Sequence changes in a minibinder against oxygen-evolving enhancer protein 2

The target was the chloroplast oxygen-evolving enhancer protein 2 of Chlamydomonas reinhardtii.

Target sequence: AYGDSANVFGKVTNKSGFVPYAGDGFALLLPAKWNPSKENDFPGVILRYEDNFDAVNNLVVIAQDTDKKAIADFGSQDKFLESVSYLLGKQAYSGETQSEGGFAPNRVSAASLLDVSTTTDKKGKTYYKYELLVRSADGDEGGRHQLIGATVGSDNKLYIIKIQIGDKRWFKGAKKEAMGAFDSFTVV

Starting binder sequence: GISDEELVALVLSPEQLEQLIDDLVQLTLEELAASPEDGEELDLAELRKYAYEVIRLNARELYDAKGNDPSAITYEELKAASERFVRKMRHQ

Folding the sequences together gives this model.
Amino acid sequence: AYGDSANVFGKVTNKSGFVPYAGDGFALLLPAKWNPSKENDFPGVILRYEDNFDAVNNLVVIAQDTDKKAIADFGSQDKFLESVSYLLGKQAYSGETQSEGGFAPNRVSAASLLDVSTTTDKKGKTYYKYELLVRSADGDEGGRHQLIGATVGSDNKLYIIKIQIGDKRWFKGAKKEAMGAFDSFTVV
Amino acid sequence: GISDEELVALVLSPEQLEQLIDDLVQLTLEELAASPEDGEELDLAELRKYAYEVIRLNARELYDAKGNDPSAITYEELKAASERFVRKMRHQ
Repeated sequence: AYGDSANVFGKVTNKSGFVPYAGDGFALLLPAKWNPSKENDFPGVILRYEDNFDAVNNLVVIAQDTDKKAIADFGSQDKFLESVSYLLGKQAYSGETQSEGGFAPNRVSAASLLDVSTTTDKKGKTYYKYELLVRSADGDEGGRHQLIGATVGSDNKLYIIKIQIGDKRWFKGAKKEAMGAFDSFTVV
Repeated sequence: GISDEELVALVLSPEQLEQLIDDLVQLTLEELAASPEDGEELDLAELRKYAYEVIRLNARELYDAKGNDPSAITYEELKAASERFVRKMRHQ
């Protein structure tokens, strides 16, 4: 019957709340209710989506040419994060880092590294992954969770995904949306 | 250097830490209940982890601000900073 024809129309992906996205050299699941946006937050942004609640809730994918062949060729997880500290905006690492090479002079007083991991996908590609709790430099909008993942593509580009979610939305459903996108991020 | 975990343990007794975690979880629940969206059920273990991470972040900030001297940080300062952090959620 007609109600069963919804399965014929391929609505299964929308039931999960995610829509597949295939870019040039990468793929991920995007939260179905997020929208594309055109801000150029960082050099090399090739994809940007944001939710409907606040501009701070966004996802970017960045690609940059590199002569390195794997993420570990950039150094340890800590050294890599220092080299891309500009992704934190005016916020800076806090805690045990003593980096001078990657942090802006106006670093925020509060960026805590909550988790660091290295994962390997089914094709053997290795990713550095970070979860951070951050506060803006002026402290005016409360805390934010950031997810950062990075790897090197077979096309000789460094790919970085960065997702930022304000803490209120994090607990009101956006964590699952962010994690779904983050965990599905795959680079060829 | 001193880890965030070591720093928190120098400023808060285990009893103070547990009480502050409980207080921050309650405050977080209050801030989330003011939101008109209905979300998924909240996981108490996740909220307790968040409360602890807020304490760590604010302890590190105070440590840096006080010349890297943990004895200069009081329980009341860390509590006030942590509660202020959670309350700012209302502006999101």

All complex structures were predicted, and every effect on binding was computed from them rather than measured.

Trial 1 made the change Arg60Ser in binder helix 3, and predicted affinity was essentially unchanged. Neither arginine nor serine made a consistent contact with the target, which probably explained why the positive charge was dispensable. The starting design remained the parent.

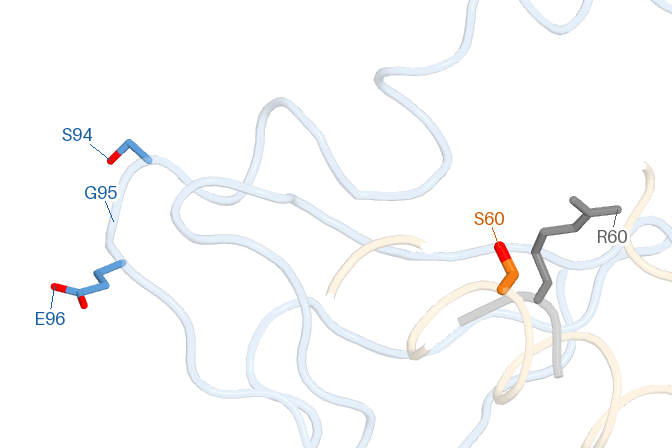
Arg60Ser near target Ser94, Gly95 and Glu96, with the old side chain in gray, the new one in orange and target residues in blue. The close-ups each come from a single predicted structure, whose polar contacts are dashed; a bond that most other predictions lack is treated as absent in the text.

Trial 2 combined Asp38Gln, Tyr50Arg and Glu53Leu, and ranked far worse than the parent. The variant could not be placed reliably on the target. In the parent, Tyr50 lay against target Leu133, His145 and Phe171 and hydrogen-bonded to Asp167, while binder Glu53 rested on target Leu114 and binder Asp38 was peripheral. Replacing an aromatic ring with a charge in this largely nonpolar site was a plausible cause, although it was not tested alone.

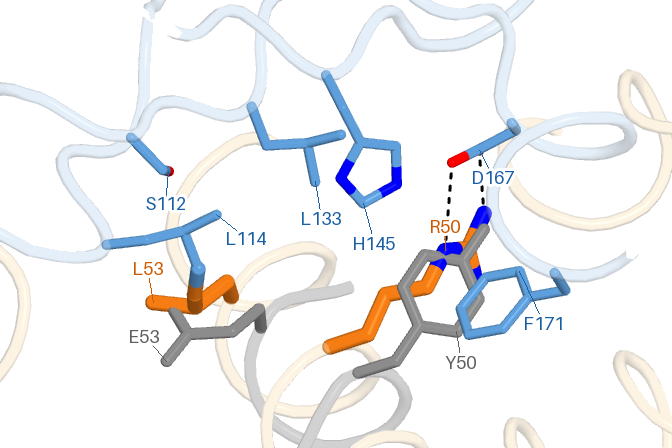
Tyr50Arg and Glu53Leu with target Leu114, Leu133, His145, Asp167 and Phe171.

In trial 3, Lys88Gly in helix 4 gave a predicted gain. Both residues only grazed the target loop around Glu141 and Gly142. With glycine, binder Arg84 formed a salt bridge to target Asp140, although binder Asn58 lost its hydrogen bond to target Arg135. Removing a long side chain may have let the helix settle against the loop. This variant became the parent.

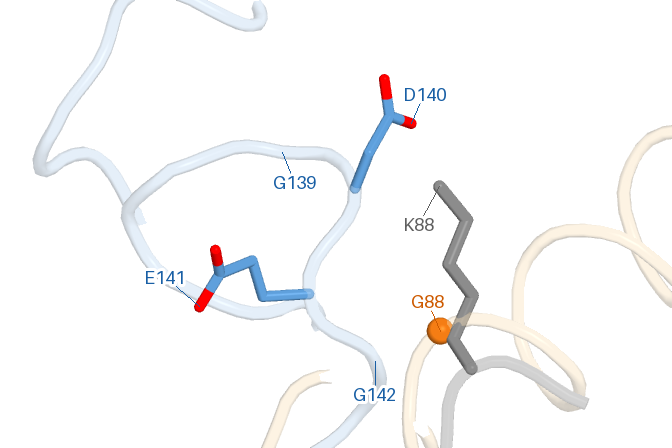
Lys88Gly beside target Gly139, Asp140, Glu141 and Gly142.

Trial 4 introduced Asp38Pro, Glu46Asp and Asp64Arg, and computed binding held level. The shorter Asp46 gave up a salt bridge to target Lys175 and packing against Phe171. Binder Arg64 gained a hydrogen bond from its backbone to target Arg107, and binder Pro38 stayed at the margin. These effects may have offset each other, and the parent was kept.

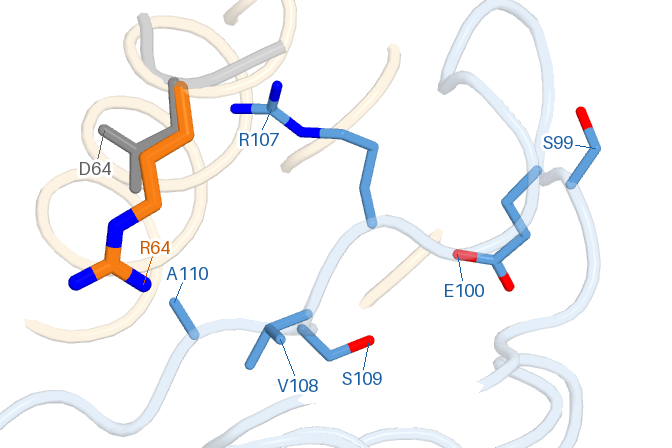
Asp64Arg with target Glu100, Arg107 and Ser109.

With Glu61His, Gly88Arg and Gln92Asn in trial 5, predicted affinity decreased. His61 hydrogen-bonded to target Ser109 but lacked the glutamate's salt bridge to target Arg135. At the binder's C-terminus, the shorter Asn92 bonded to target Gly142, Gly143 and Arg144 and no longer reached the backbone of Asp167 and Lys168. Binder Arg88 met target Asp140. The new contacts apparently did not repay the lost ones, but no single change could be blamed.

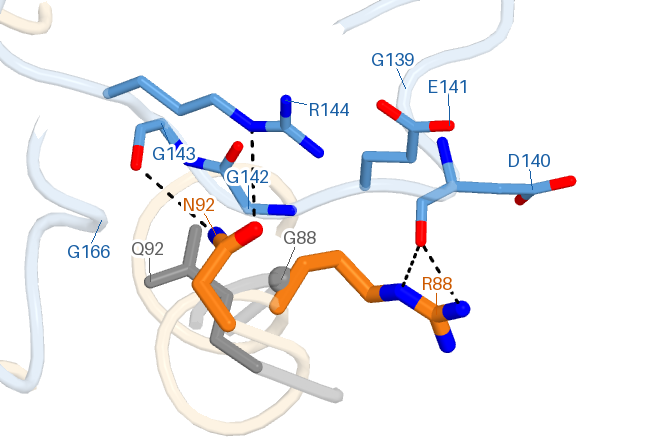
Gln92Asn and Gly88Arg with target Gly139 through Arg144 and Gly166.

Trial 6 tested Leu57Ile, Gly88Arg and Met89Leu, which produced a large predicted loss. The binder shifted on the target. Leu57 had spanned target Ala110, Ala111, Ser112, Leu133 and Val134, whereas isoleucine, which branches closer to the backbone, reached only the alanines. Binder Arg88 sat near the like charge of target Arg135, while binder Leu89 kept contact with target Lys168. Poorer packing and repulsion could both have contributed.

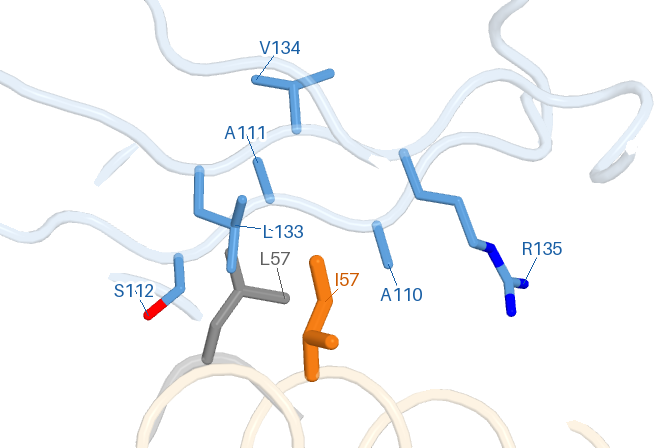
Leu57Ile among target Ala110, Ala111, Ser112, Leu133, Val134 and Arg135.

Leu44Glu, Glu46Asp and Gly88Arg made up trial 7, and computed binding went down. Position 44 had no lasting target contact with either side chain, and Asp46 lost the salt bridge to target Lys175. Binder Arg88 again approached target Arg135, and the bridge from binder Arg84 to target Asp140 disappeared. Arg88 was common to the last three losses, which suggested a poor fit without isolating it.

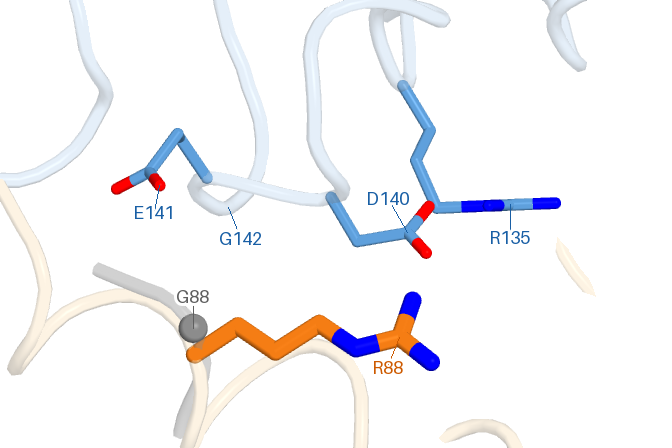
Gly88Arg with target Arg135, Asp140, Glu141 and Gly142.

Trial 8 brought together Glu37Asp, Glu53Gly and Arg56Lys, and ranked slightly better. Gly53 exchanged side-chain packing on target Leu114 for a hydrogen bond from its backbone to target Ser112, and binder Lys56 bonded to the backbone of target Leu113. Binder Asp37 lost most of the glutamate's contacts, including a salt bridge to target Arg169. A closer fit of helix 3 to the target strand may have outweighed that loss. All three changes passed into the new parent.

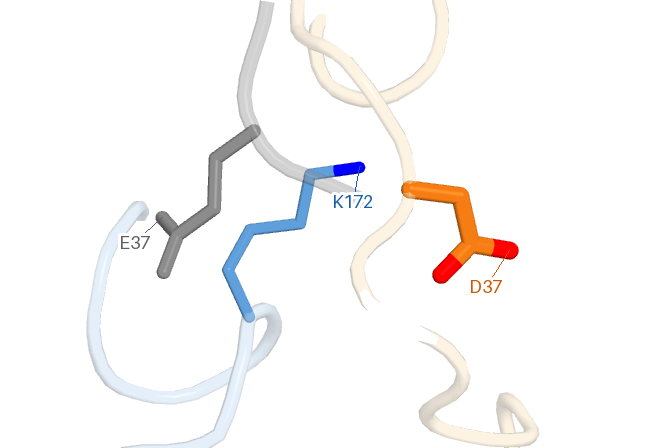
Glu37Asp near target Lys172, with the old binder laid onto the new pose.

Trial 9 applied Asp38Pro, Glu46Asp and Asp64Arg to this parent, with no appreciable change in rank. Here Asp46 kept the salt bridge to target Lys175 and a hydrogen bond to Trp170, but lay near the acidic target Glu131. Binder Arg64 approached the like charge of target Arg107, and binder Glu61 lost its bridge to target Arg135. The contacts did not explain why these drawbacks cost so little.

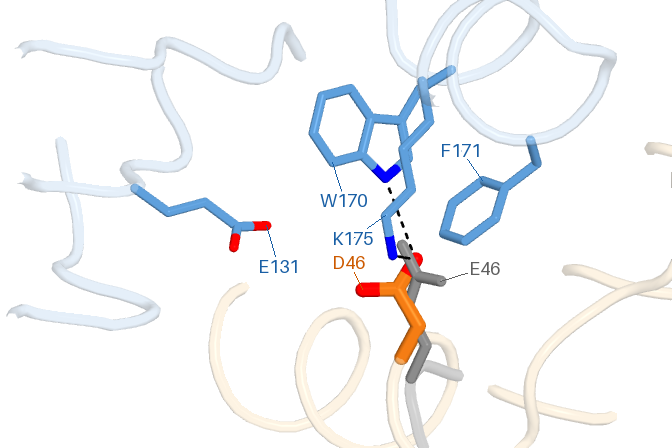
Glu46Asp with target Glu131, Trp170, Phe171 and Lys175.

In trial 10, Ser35Asp, Asp38Glu and Asp64Val left predicted affinity about where it was. Asp35, in a binder loop, traded a backbone hydrogen bond to target Lys172 for packing on that lysine and a salt bridge to target Lys168. Binder Glu38 and Val64 only brushed the target. Exposed salt bridges often add little, because water competes for both charges.

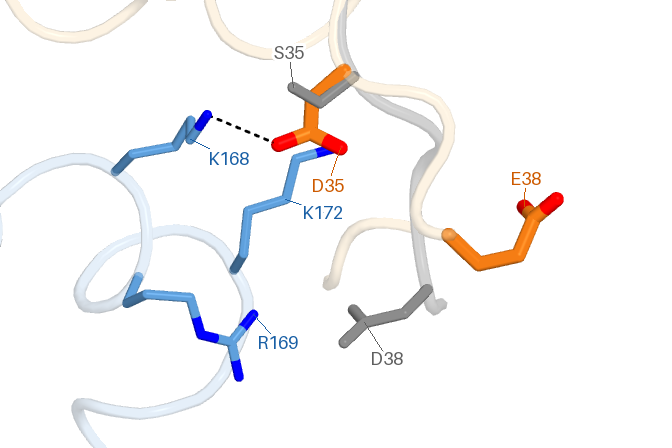
Ser35Asp and Asp38Glu beside target Lys168, Arg169 and Lys172.

Trial 11, comprising Ser35Asp, Glu46Asp and His91Asn, ranked level with the parent. Asp35 retained the backbone hydrogen bond to target Lys172, and binder Asp46 still engaged target Trp170 and Lys175. Binder Asn91 stayed against target Glu141 and added a hydrogen bond to the backbone of Asp140. The replacements thus seemed to do much the same work as the original residues.

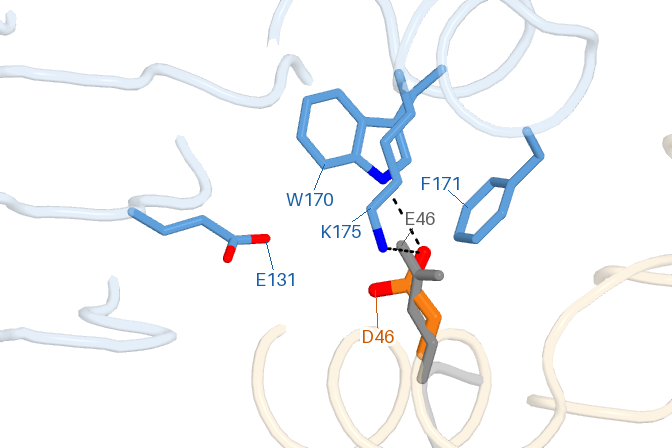
Glu46Asp alongside target Glu131, Trp170, Phe171 and Lys175.

The changes in trial 12 were Leu42Met, Leu57Gln and Asn58Gln, and the result was a predicted loss. Gln57 hydrogen-bonded to the backbone of target Ala110 but no longer packed against Leu133 and Val134. Binder Gln58 lost the hydrogen bond to target Arg135, and binder Met42 scarcely reached target Phe171. A polar amide probably suited the nonpolar patch less well than leucine, though all three positions lost contacts.

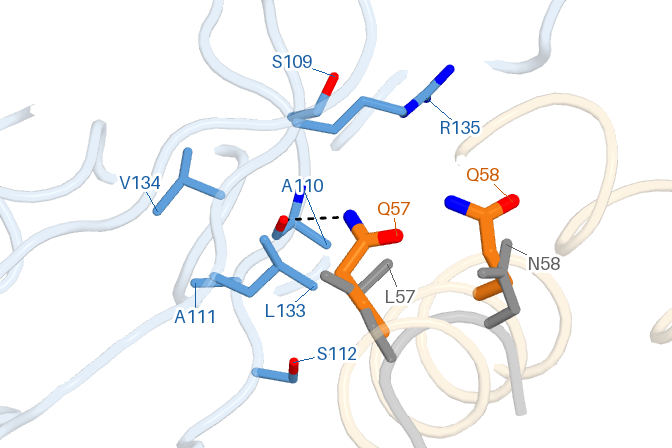
Leu57Gln and Asn58Gln with target Ala110, Ser112, Leu133, Val134 and Arg135.

Trial 13 made the single change Gly88Ala, and computed binding stayed about the same. Glycine's main-chain hydrogen bond to target Gly142 gave way to light contact with the same loop. The position evidently had room for a methyl group, so the earlier benefit of glycine more likely came from removing lysine's length or charge.

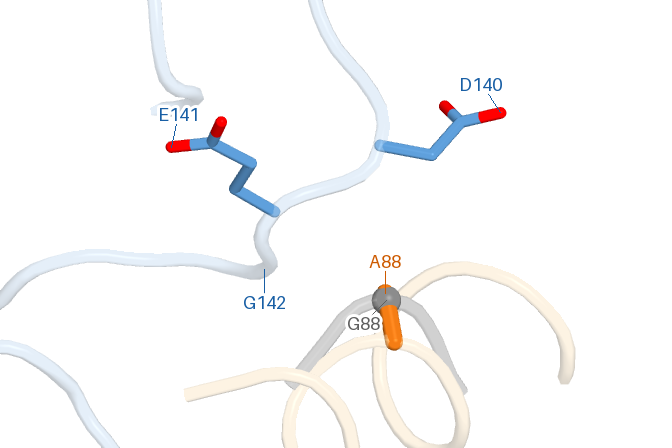
Gly88Ala beside target Asp140, Glu141 and Gly142.

When Tyr50Ala, Leu57Gln and Met89Tyr were combined in trial 14, predicted affinity decreased sharply. Ala50 touched only target Phe171, losing Leu133, His145 and the hydrogen bond to Asp167. Binder Gln57 bonded to the backbone of target Leu133 instead of packing against it. Binder Tyr89 reached target Asp167 and Phe171, but this apparently could not replace the nonpolar contacts lost from helix 3.

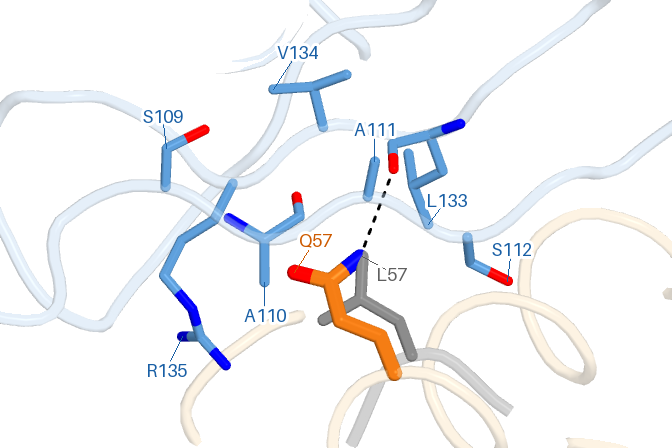
Leu57Gln among target Ala110, Ala111, Leu133 and Val134.

Trial 15 tested Asp37Glu, Leu42Pro and Glu46Asp, and gave neither a predicted gain nor a loss. The restored Glu37 recovered its salt bridge to target Arg169 and its backbone hydrogen bond to target Lys172. Binder Pro42 lay against target Phe171 as leucine had, and binder Asp46 kept its bridge to target Lys175. The recovered loop contacts therefore appeared to matter little.

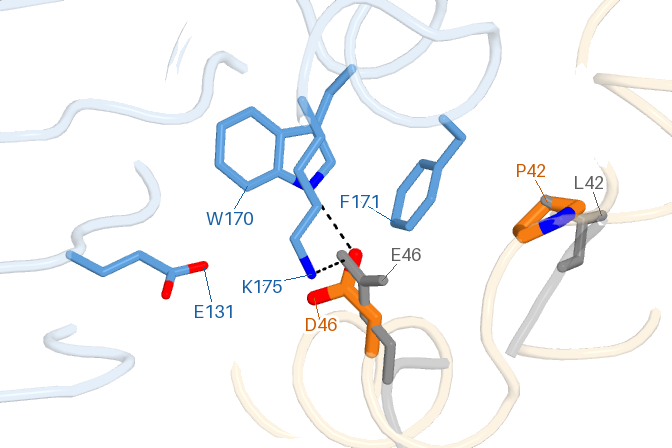
Glu46Asp and Leu42Pro with target Glu131, Trp170, Phe171 and Lys175.

Asp38Pro, Leu47Val and Lys56Met, in trial 16, ranked about the same as the parent. The smaller Val47 still reached target Phe171, and binder Pro38 remained peripheral. Binder Met56 replaced the hydrogen bond to the backbone of target Leu113 with packing on Ser112, suggesting that this bond was not essential.

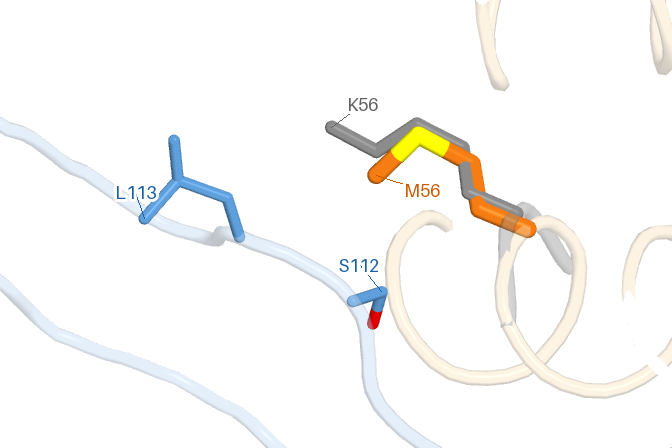
Lys56Met next to target Ser112 and Leu113.

Trial 17 introduced Arg90Asp alone in helix 4, and computed binding went down. Aspartate formed a salt bridge with target Lys168, which arginine had hardly contacted. Elsewhere, binder Glu46, Lys49 and Glu61 lost packing on target Phe171, Leu114 and Arg135, respectively. The new charge pair may have come at the expense of the fit along helix 3. The parent was still the trial 8 design.

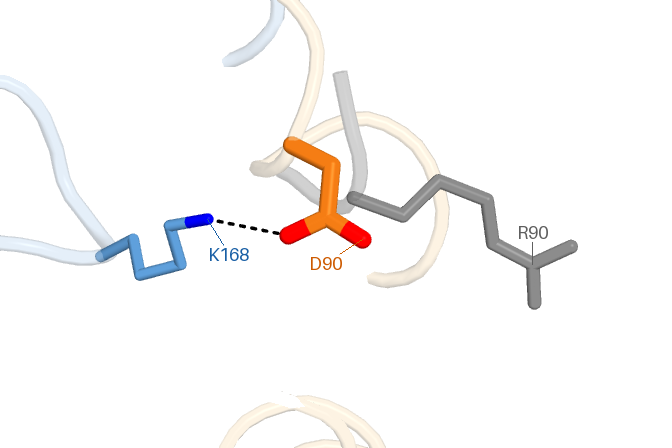
Arg90Asp with target Lys168.

In trial 18, Leu42Pro, Lys56Arg and Asp64Arg gave a slight predicted gain. Pro42 kept the contact with target Phe171, and binder Arg56 kept the hydrogen bond to the backbone of target Leu113. Binder Arg64 reached the backbone of target Ser109, whereas aspartate had no stable partner. That bond may have helped, but Arg64 and Pro42 had each appeared in neutral combinations, so neither could take the credit. All three changes were retained.

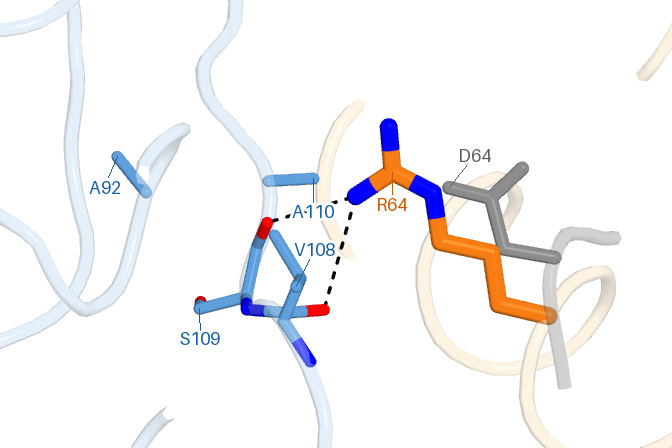
Asp64Arg with target Ala92, Val108, Ser109 and Ala110.

The trial 18 design was the best overall, ranking far better than the start with a confidently predicted interface. It carried Glu37Asp, Leu42Pro, Glu53Gly, Asp64Arg and Lys88Gly, with position 56 returned to arginine.

Final binder sequence: GISDEELVALVLSPEQLEQLIDDLVQLTLEELAASPDDGEEPDLAELRKYAYGVIRLNARELYRAKGNDPSAITYEELKAASERFVRGMRHQ

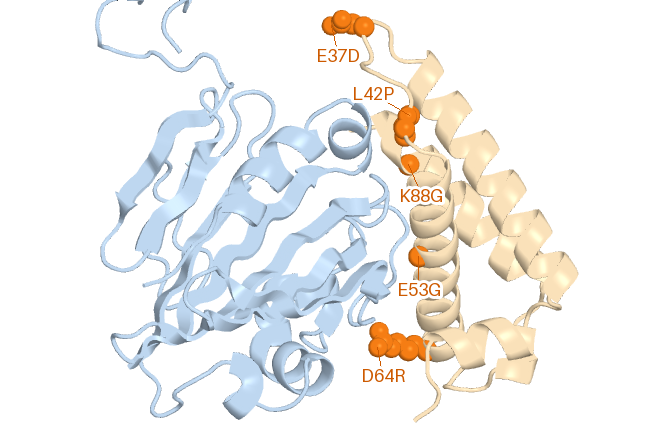
The final complex, with the target in pale blue, the binder in pale orange and side chains that differ from the start as orange spheres.

Overall, the predictions favored a nonpolar center on binder helix 3. This comprised tyrosine at position 50, covering target Leu133, His145 and Phe171 and bonding to Asp167, and leucine at position 57, against target Ala110, Leu133 and Val134. Every variant that replaced either ranked worse, though always with other changes present. Binder Leu32, Pro42 and Leu47 surrounded target Phe171, and positions 42 and 47 accepted more than one nonpolar side chain.

Around that center, the favored designs had Asn58 and Glu61 facing target Arg135, an acidic residue at position 46 facing target Lys175, and a glutamine at position 92 long enough to link the target backbone near Gly143 and Asp167. The predictions also favored glycine or alanine at position 88 and, less certainly, glycine at 53 with long hydrogen-bond donors at 56 and 64. They argued against a long basic side chain at 88, aspartate at 90, and giving up central packing for new polar contacts.